Designing a nanobody against a Bacillaceae DUF6171 family protein

How does a binder grip a mostly helical surface where small, nonpolar side chains lie among charged and polar ones? That is the problem posed by this site on a DUF6171 family protein from Bacillaceae: the nonpolar patches need covering without stranding the polar groups beside them. Every structure and outcome here is computed, and none is measured.

Target sequence: MTCRTCQQKKSFTVEEAAALVADQLALEPVLAEEETVSARLAICSACPSLTADHTCAHCGCFVVFRASLPDKRCPYPDGDRWQRL

Starting nanobody: QVQLVESGGGLVQAGGSLRLSCAASGRIDSNDLMGWFRQAPGKEREFVAAIFRKKDSTYYADSVKGRFTISRDNAKNTVYLQMNSLKPEDTAVYYCAALDLRRTLRGPFLTFYWGQGTQVTVSS

Predicted starting complex, target first:
């Protein structure tokens, strides 16, 4: 499943980004458990590829959105950093 | 707002042990993840260990598994990091952190609180 925010190159205001993430998450039939999301986001918070806009430099997704998707992996080139939990 | 205060850092010989503490004050959601990160000079900040306030679920970086143990005392709003079998490569500033998951899930940005850090130096 592709990240829909990854296809947009324009920067967003905080309010626009929040609305976009909320709208996209509302369309997902299944979300990851809160423990899983929290552990994934802890990894992302220290990742060198986390941008100032809180997106991952490798996929362009807001990390809050991607971490919430149960079937997604971390896109880090040297290996899935979430798997090391 | 959450305030985090680390303590317990210091100088220790390789093979030794230290116990870090992180006291949290302010509003902390019951679902929040608390944990430890570290940053050595010239290196990027890296994840060390984390624990949930509500559950005994724990997570460790591969480099510390079997040597470090994270625990909590919810009555004191405190998490601990017991560091055993310390190696010179464990030398770093250790930061306590807390994730406000509820606020994070409502926006696009991580709401992550950081302590000021405590130095751990492991000599050979």
């Amino acid at each position: 499943m592709t990240c829909r925010t990854c296809q947009q190159k324009k920067s967003f205001t905080v309010e626009e980004a929040a609305a976009l993430v909320a709208d996209q998450l509302a369309l997902e039939p299944v979300l990851a458990e809160e423990e899983t999301v929290s552990a994934r986001l802890a990894i992302c918070s220290a990742c060198p590829s986390l941008t100032a806009d809180h997106t991952c430099a490798h996929c362009g997704c807001f990390v809050v959105f991607r971490a919430s998707l149960p079937d997604k992996r971390c896109p880090y080139p040297d290996g899935d950093r979430w798997q090391r939990l | 707002q959450v305030q985090l205060v680390e303590s317990g850092g210091g100088l220790v010989q390789a093979g030794g042990s230290l116990r870090l503490s992180c006291a949290a004050s302010g509003r902390i959601d019951s679902n929040d993840l608390m944990g430890w990160f570290r940053q050595a000079p010239g290196k990027e900040r890296e994840f060390v260990a984390a624990i949930f306030r509500k559950k005994d679920s724990t997570y460790y970086a591969d480099s510390v598994k079997g040597r470090f143990t994270i625990s909590r005392d919810n009555a004191k709003n405190t998490v601990y990091l017991q560091m055993n079998s310390l190696k010179p490569e464990d030398t770093a500033v250790y930061y306590c952190a807390a994730l406000d998951l509820r606020r994070t899930l409502r926006g696009p940005f991580l709401t992550f609180y950081w302590g000021q850090g405590t130095q751990v130096t492991v000599s050979s």

Residues are numbered sequentially along each chain, not by an antibody scheme. All swaps are in the binder, whose variable loops are CDR1, CDR2 and CDR3. Each trial is compared with the running best, initially the starting nanobody.

1. Should we expect improvement from swapping Arg106 to Leu and Phe109 to Leu in CDR3? Arg106 grazes target Ala18, while Phe109 rests against target Val14, Asp53 and His54. Prediction: No, expect a decline. The variant has no reliable placement on the target. Leucine may cover less of the patch than the aromatic ring does, though either swap could be responsible.

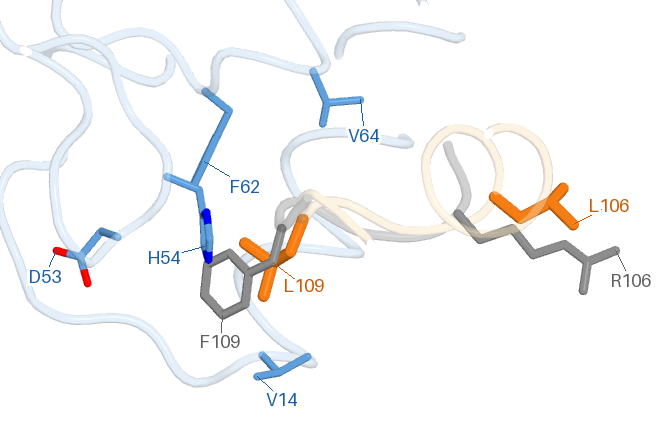
Phe109 to Leu and Arg106 to Leu, with old side chains gray, new ones orange, and target residues including Val14, Asp53 and His54 blue. Dashes in these pictures mark polar contacts in a single prediction; the text follows the consensus of the predictions, so the two can differ.

2. Do Leu101 to Ile and Leu110 to Ala, both in CDR3, make the binder stick better? Leu101 touches target Glu34. Leu110 nestles among target Leu41, Ser45, His54 and Val63, with a backbone hydrogen bond to His54. Prediction: No, modelled binding worsens. No dependable complex emerges. Alanine is probably too short to fill Leu110's largely nonpolar niche, although the isoleucine may also contribute.

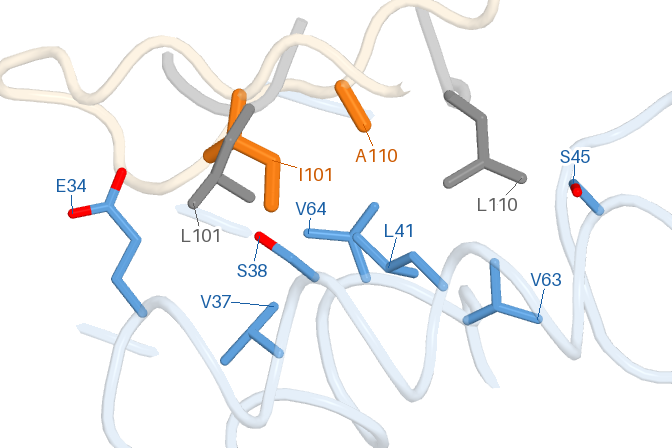
Leu110 to Ala and Leu101 to Ile, with target Glu34, Leu41, Ser45 and Val63.

3. What is the binding consequence of Leu33 to Met with Leu110 to Lys? Leu33, in CDR1, lies against target Ser38, and Leu110 occupies its niche by target Leu41 and Val63. Prediction: Reduced binding is expected. The binder's position becomes uncertain. Burying a charge among nonpolar groups is usually costly, making lysine the likelier cause.

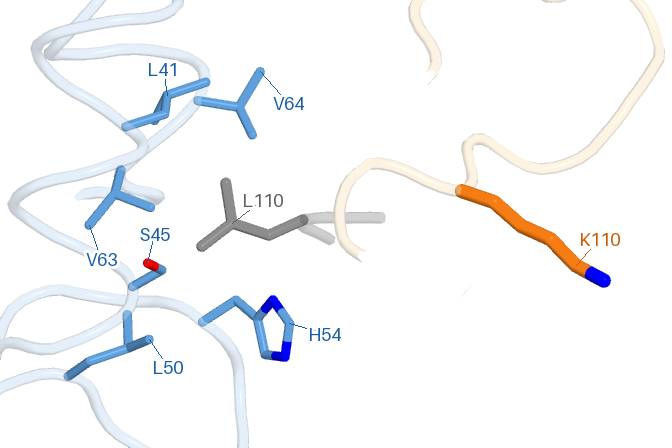
Leu110 to Lys, overlaid on the earlier pose, with target Leu41, Leu50 and Val63.

4. Do Tyr59 to Ser and Leu110 to Phe loosen the binder's hold? Tyr59, in CDR2, covers target Ala39, while Leu110 meets target Leu41, Ser45, His54 and Val63. Prediction: Yes, the computed hold is reduced. New contacts cannot be assigned with confidence. Phenylalanine may be too bulky for the niche, or serine may leave target Ala39 uncovered.

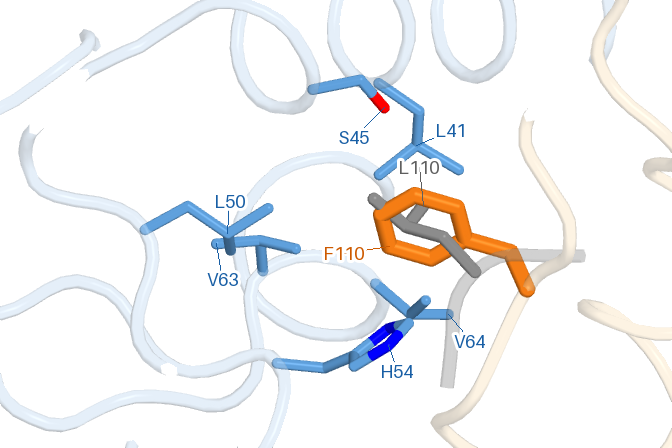
Leu110 to Phe, with target Leu41, Ser45, His54 and Val63.

5. Is Leu101 to Tyr at least as good as the running best? The leucine leans on target Glu34. Prediction: Yes, it roughly matches it in modelled binding. Tyrosine keeps that contact and reaches target Val37, but the extra coverage apparently adds little, and the swap is not kept.

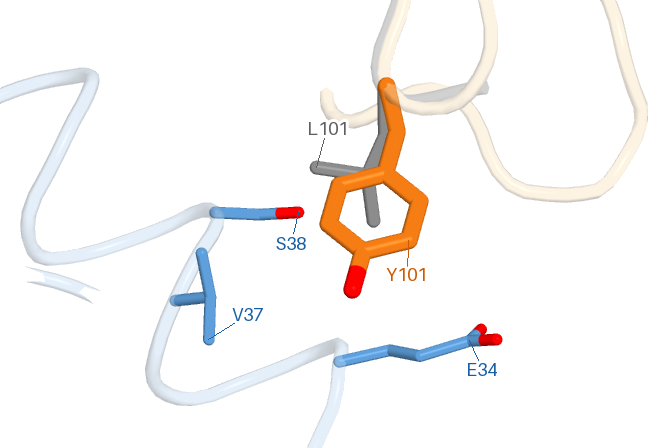
Leu101 to Tyr, with target Glu34, Val37 and Ser38.

6. Is binding gained or reduced with Thr104 to Gln and Leu105 to Phe in CDR3? Thr104 brushes target Leu41 and Val64, and Leu105 skims target Glu34, Val37, Val64 and Ser68. Prediction: Expect it to be reduced. No clear binding arrangement appears. Such light contacts hardly explain the loss, though larger side chains might disturb the loop's shape.

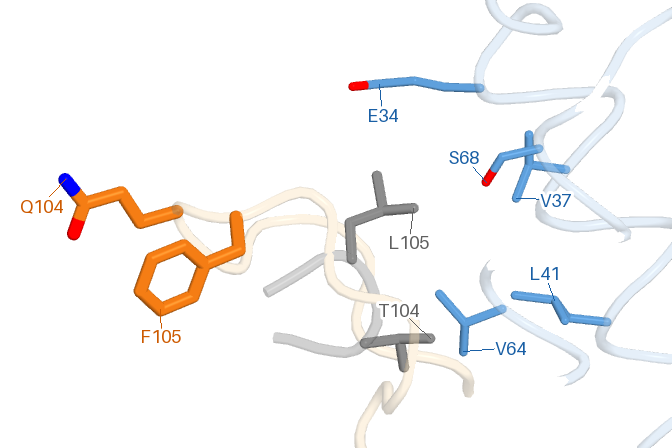
Thr104 to Gln and Leu105 to Phe, overlaid on the earlier pose, with target Val37, Leu41 and Val64.

7. If we introduce Leu101 to Phe and Arg106 to Lys, should the binder improve? Leu101 contacts target Glu34, and Arg106 only just reaches target Ala18. Prediction: No, expect a decline. The variant cannot be placed reliably, although the swaps preserve nonpolar character and positive charge, respectively. The contacts offer no clear explanation.

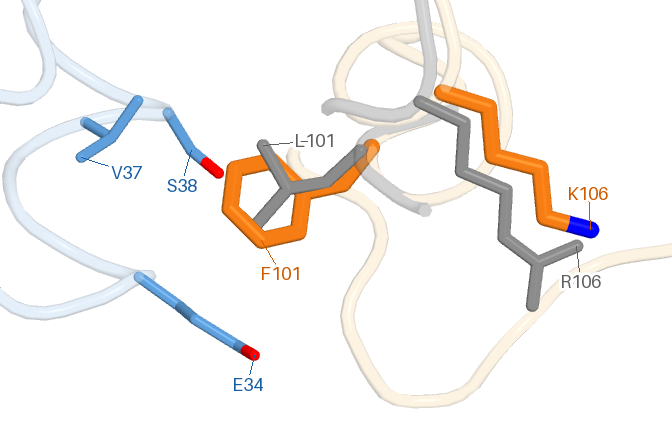
Leu101 to Phe and Arg106 to Lys, with target Glu34, Val37 and Ser38.

8. Do Gly107 to Phe and Phe109 to Arg, in CDR3, make the binder stick better? Gly107 grazes target Ala18 and Val64, while Phe109 lies against target Val14, Asp53 and His54. Prediction: Yes, modelled binding improves, and both swaps enter the running best. Arg109 stays against target Val14 and His54 and hydrogen bonds to the histidine, whereas Phe107 only brushes target Val14 and Ala18. Elsewhere, binder Leu99 gains target Leu41, and binder Pro108 trades target Phe62 for Val21 and Val64. Binder Lys55 and Leu110 lose their packing against target Glu35 and His54, respectively. Arginine's hydrocarbon stem and polar tip may suit this mixed patch, but the gain belongs to the pair.

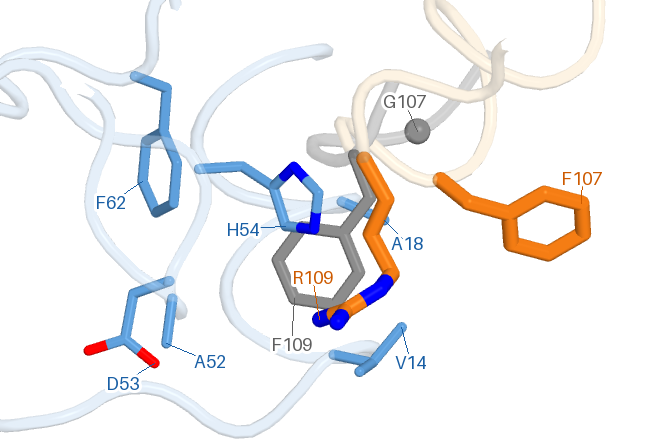
Phe109 to Arg and Gly107 to Phe, with target Val14, Ala18, Asp53 and His54.

9. What happens to binding with Arg102 to Tyr and Leu110 to Pro? Arg102, in CDR3, has no lasting target contact. Leu110 meets target Leu41 and Ser45 and keeps its backbone hydrogen bond to His54. Prediction: Greatly reduced binding is expected. The complex is poorly defined. Proline lacks a backbone amide hydrogen and restricts the chain, so it may disrupt that bond, though its effect is not isolated.

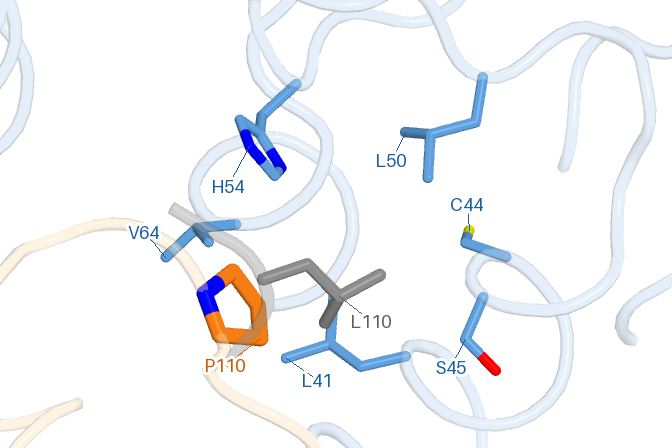
Leu110 to Pro, overlaid on the earlier pose, with target Leu41, Ser45 and His54.

10. Does Asn31 to Ile, in CDR1, weaken the binder's hold? Asn31 makes only glancing contact with target Glu34. Prediction: Yes, the computed hold is far weaker. No trustworthy placement remains. So faint a contact does not explain the drop; perhaps asparagine supports the loop's conformation in a way that branched, nonpolar isoleucine cannot.

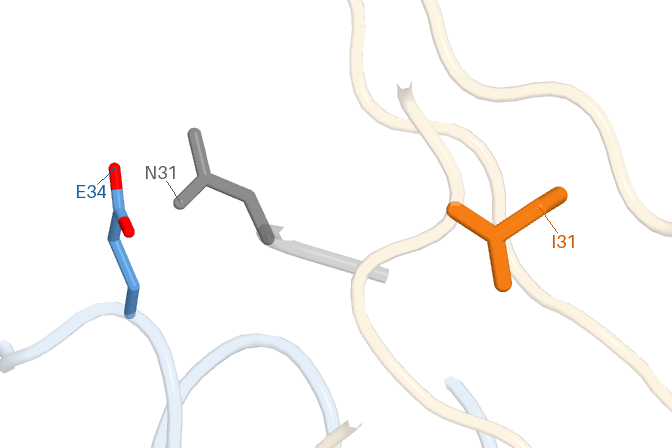
Asn31 to Ile, overlaid on the earlier pose, with target Glu34.

11. With Phe107 and Arg109 in the binder, does Leu101 to Tyr at least equal the running best? Leu101 still rests on target Glu34. Prediction: No, its modelled binding falls far short. The variant has no convincing position on the target. This swap is neutral in trial 5, suggesting that tolerance for the ring depends on the rest of CDR3.

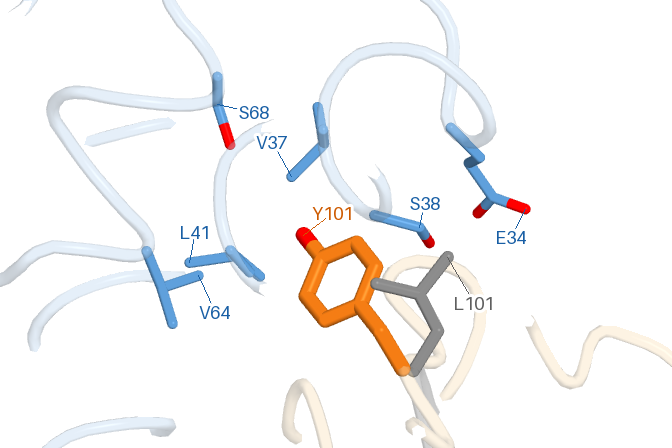
Leu101 to Tyr, with target Glu34, Val37, Ser38 and Leu41.

12. Is binding gained or reduced with Leu33 to Val and Tyr59 to His? Leu33 touches target Ser38, while Tyr59 covers target Ala39 and now hydrogen bonds to target Glu35. Prediction: Expect it to be sharply reduced. How the chains meet becomes unclear. Both replacements are shorter, and either may fail to reach its partners on the target helix.

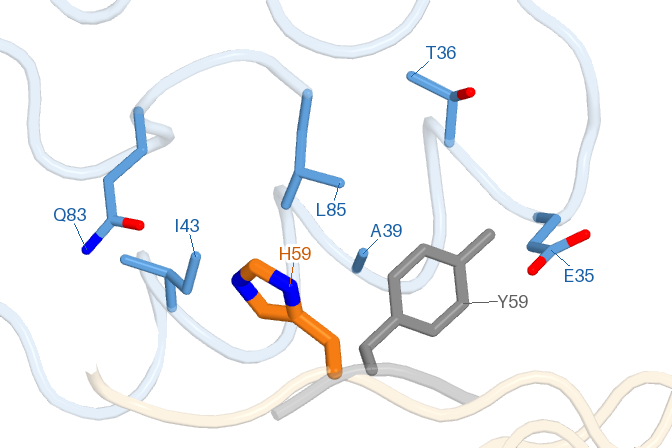
Tyr59 to His, with target Glu35, Ala39 and Leu85.

13. Should we expect improvement from Pro108 to Gly and Phe112 to Leu in CDR3? Pro108 sits against target Ala17, Ala18, Val21 and Val64, and Phe112 against target Leu41, Ala42 and Ser45. Prediction: Yes, a large improvement is expected, and both swaps are carried forward. Gly108 merely skims proline's former partners and target His54 and Phe62, while Leu112 retains only target Ser45. However, binder Leu110 gains target Leu50 and Val63, and binder Arg109 exchanges its hydrogen bond to target His54 for one to the backbone of target Ala52. Less bulk and rigidity may let these neighbours settle more snugly, though neither swap can be credited alone.

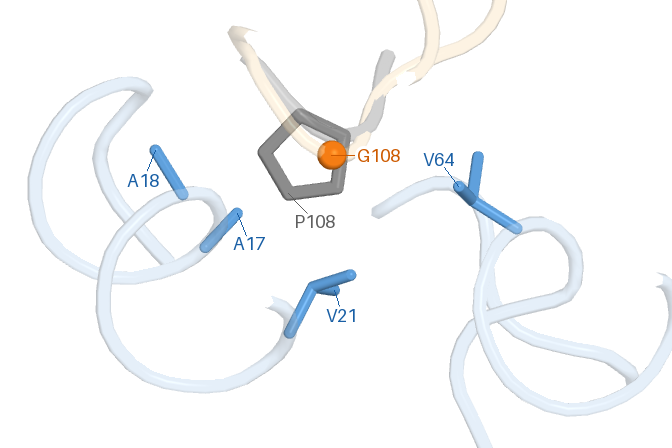
Pro108 to Gly, with target Ala17, Ala18, Val21 and Val64.

14. Does the binder stick better with Tyr59 to Phe and Leu101 to Lys? Tyr59 hydrogen bonds to target Glu35 and touches target Ala39 and Leu85, while Leu101 meets target Glu34. Prediction: No, modelled binding is far worse. Both positions keep their packing, and Lys101 adds a salt bridge to target Glu34, but Phe59 lacks the hydroxyl that bonds to Glu35. That loss is a plausible cause, although lysine may carry its own cost.

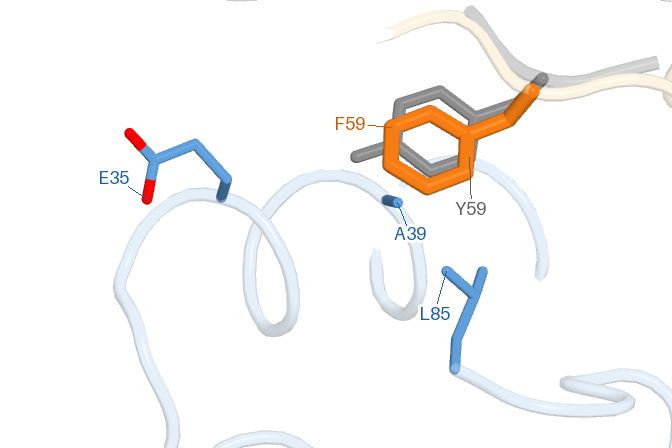
Tyr59 to Phe, with target Glu35, Ala39 and Leu85.

15. What does Leu101 to Tyr do now that the binder carries Gly108 and Leu112? The leucine's partner remains target Glu34. Prediction: Essentially unaltered binding is expected, so leucine stays. Tyrosine touches target Glu34 and Val37, as in trial 5. This version of the loop seems to accommodate the ring without profiting from it.

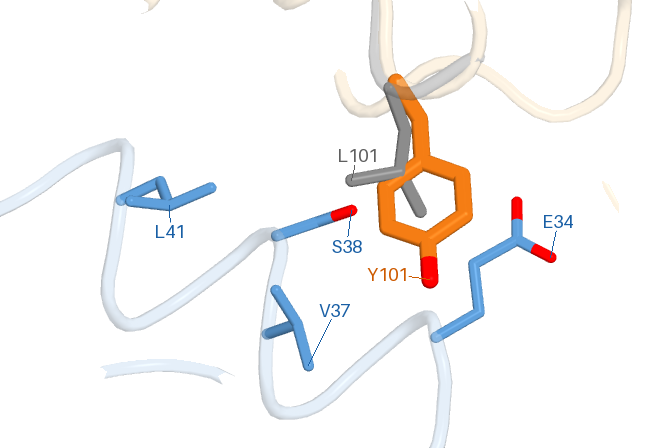
Leu101 to Tyr, alongside target Glu34, Val37, Ser38 and Leu41.

16. Does Gly108 to Ala loosen the binder's hold? Gly108 lightly touches target Ala17, Ala18, Val21, His54, Phe62 and Val64. Prediction: No, the computed hold becomes firmer, and the swap is kept. Ala108 presses against target Val21, while binder Arg109 regains its hydrogen bond to target His54 and keeps the one to Ala52. The methyl group probably fills a small nonpolar gap and steadies the loop without proline's constraints.

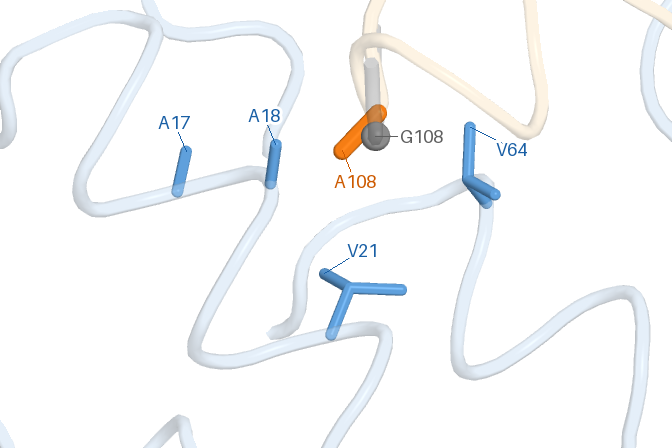
Gly108 to Ala, with target Ala17, Ala18, Val21 and Val64.

17. Is Phe52 to Leu with Arg109 to Leu at least as good as the running best? Phe52, in CDR2, lies against target Glu35. Arg109 contacts target Val14 and His54 and hydrogen bonds to His54 and the Ala52 backbone. Prediction: No, expected binding falls far short. No reliable complex emerges. Leucine's side chain cannot make arginine's hydrogen bonds, which likely matters, though losing the Phe52 ring may also hurt.

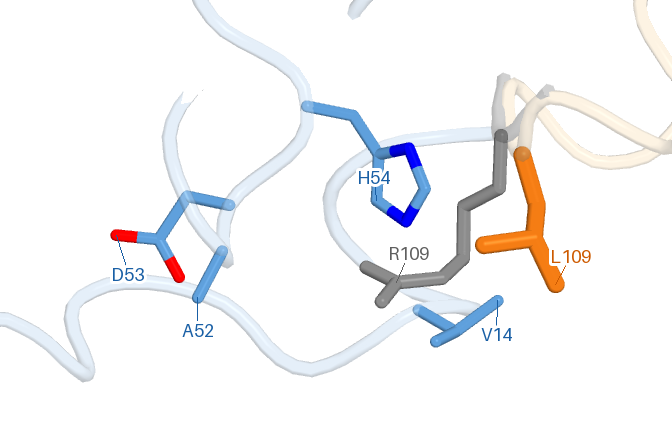
Arg109 to Leu, with target Val14, Ala52, Asp53 and His54.

The overall best design comes from trial 16 and differs from the start by Gly107 to Phe, Pro108 to Ala, Phe109 to Arg and Phe112 to Leu. Its interface is modelled with confidence, and it is predicted to bind far better than the starting nanobody.

Final sequence: QVQLVESGGGLVQAGGSLRLSCAASGRIDSNDLMGWFRQAPGKEREFVAAIFRKKDSTYYADSVKGRFTISRDNAKNTVYLQMNSLKPEDTAVYYCAALDLRRTLRFARLTLYWGQGTQVTVSS

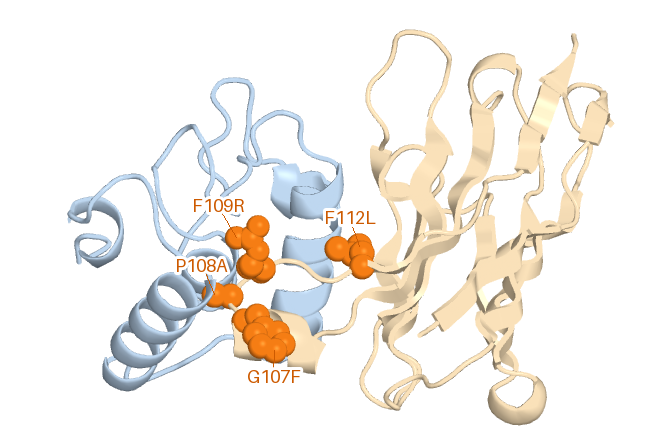
The whole final complex, with the target pale blue, the binder pale orange, and side chains that differ from the start as orange spheres.

What does this target want from a binder? The predictions favor a closely fitted CDR3, with Leu110 seated among target Leu41, Cys44, Ser45, Leu50 and Val63 and making a backbone hydrogen bond to His54. Beside it, they favor a small alanine at 108 against target Val21, and an arginine at 109 that can both pack and hydrogen bond. Binder Phe107 and Leu112 belong to improving pairs, but their separate worth is unknown.

The favored design also keeps binder Ser57 and Tyr59 as hydroxyl partners for target Glu35, with nonpolar Leu33, Phe52, Leu99 and Leu101 lying along the same target helix. Its framework contributes too, though no trial tests it: Phe37 covers target Ala42 and Ala46, Phe47 covers target Ile43 and Leu85, and Glu44 forms a salt bridge with target Arg81.

The predictions argue against isoleucine at binder position 31 and, on the evidence of paired swaps, against replacing Leu110, Tyr59 or Leu33 or putting leucine at 109. Tyrosine at 101 is neutral at best. Throughout, the predictions appear to favor a loop whose residues fit together over extra contact at any single position.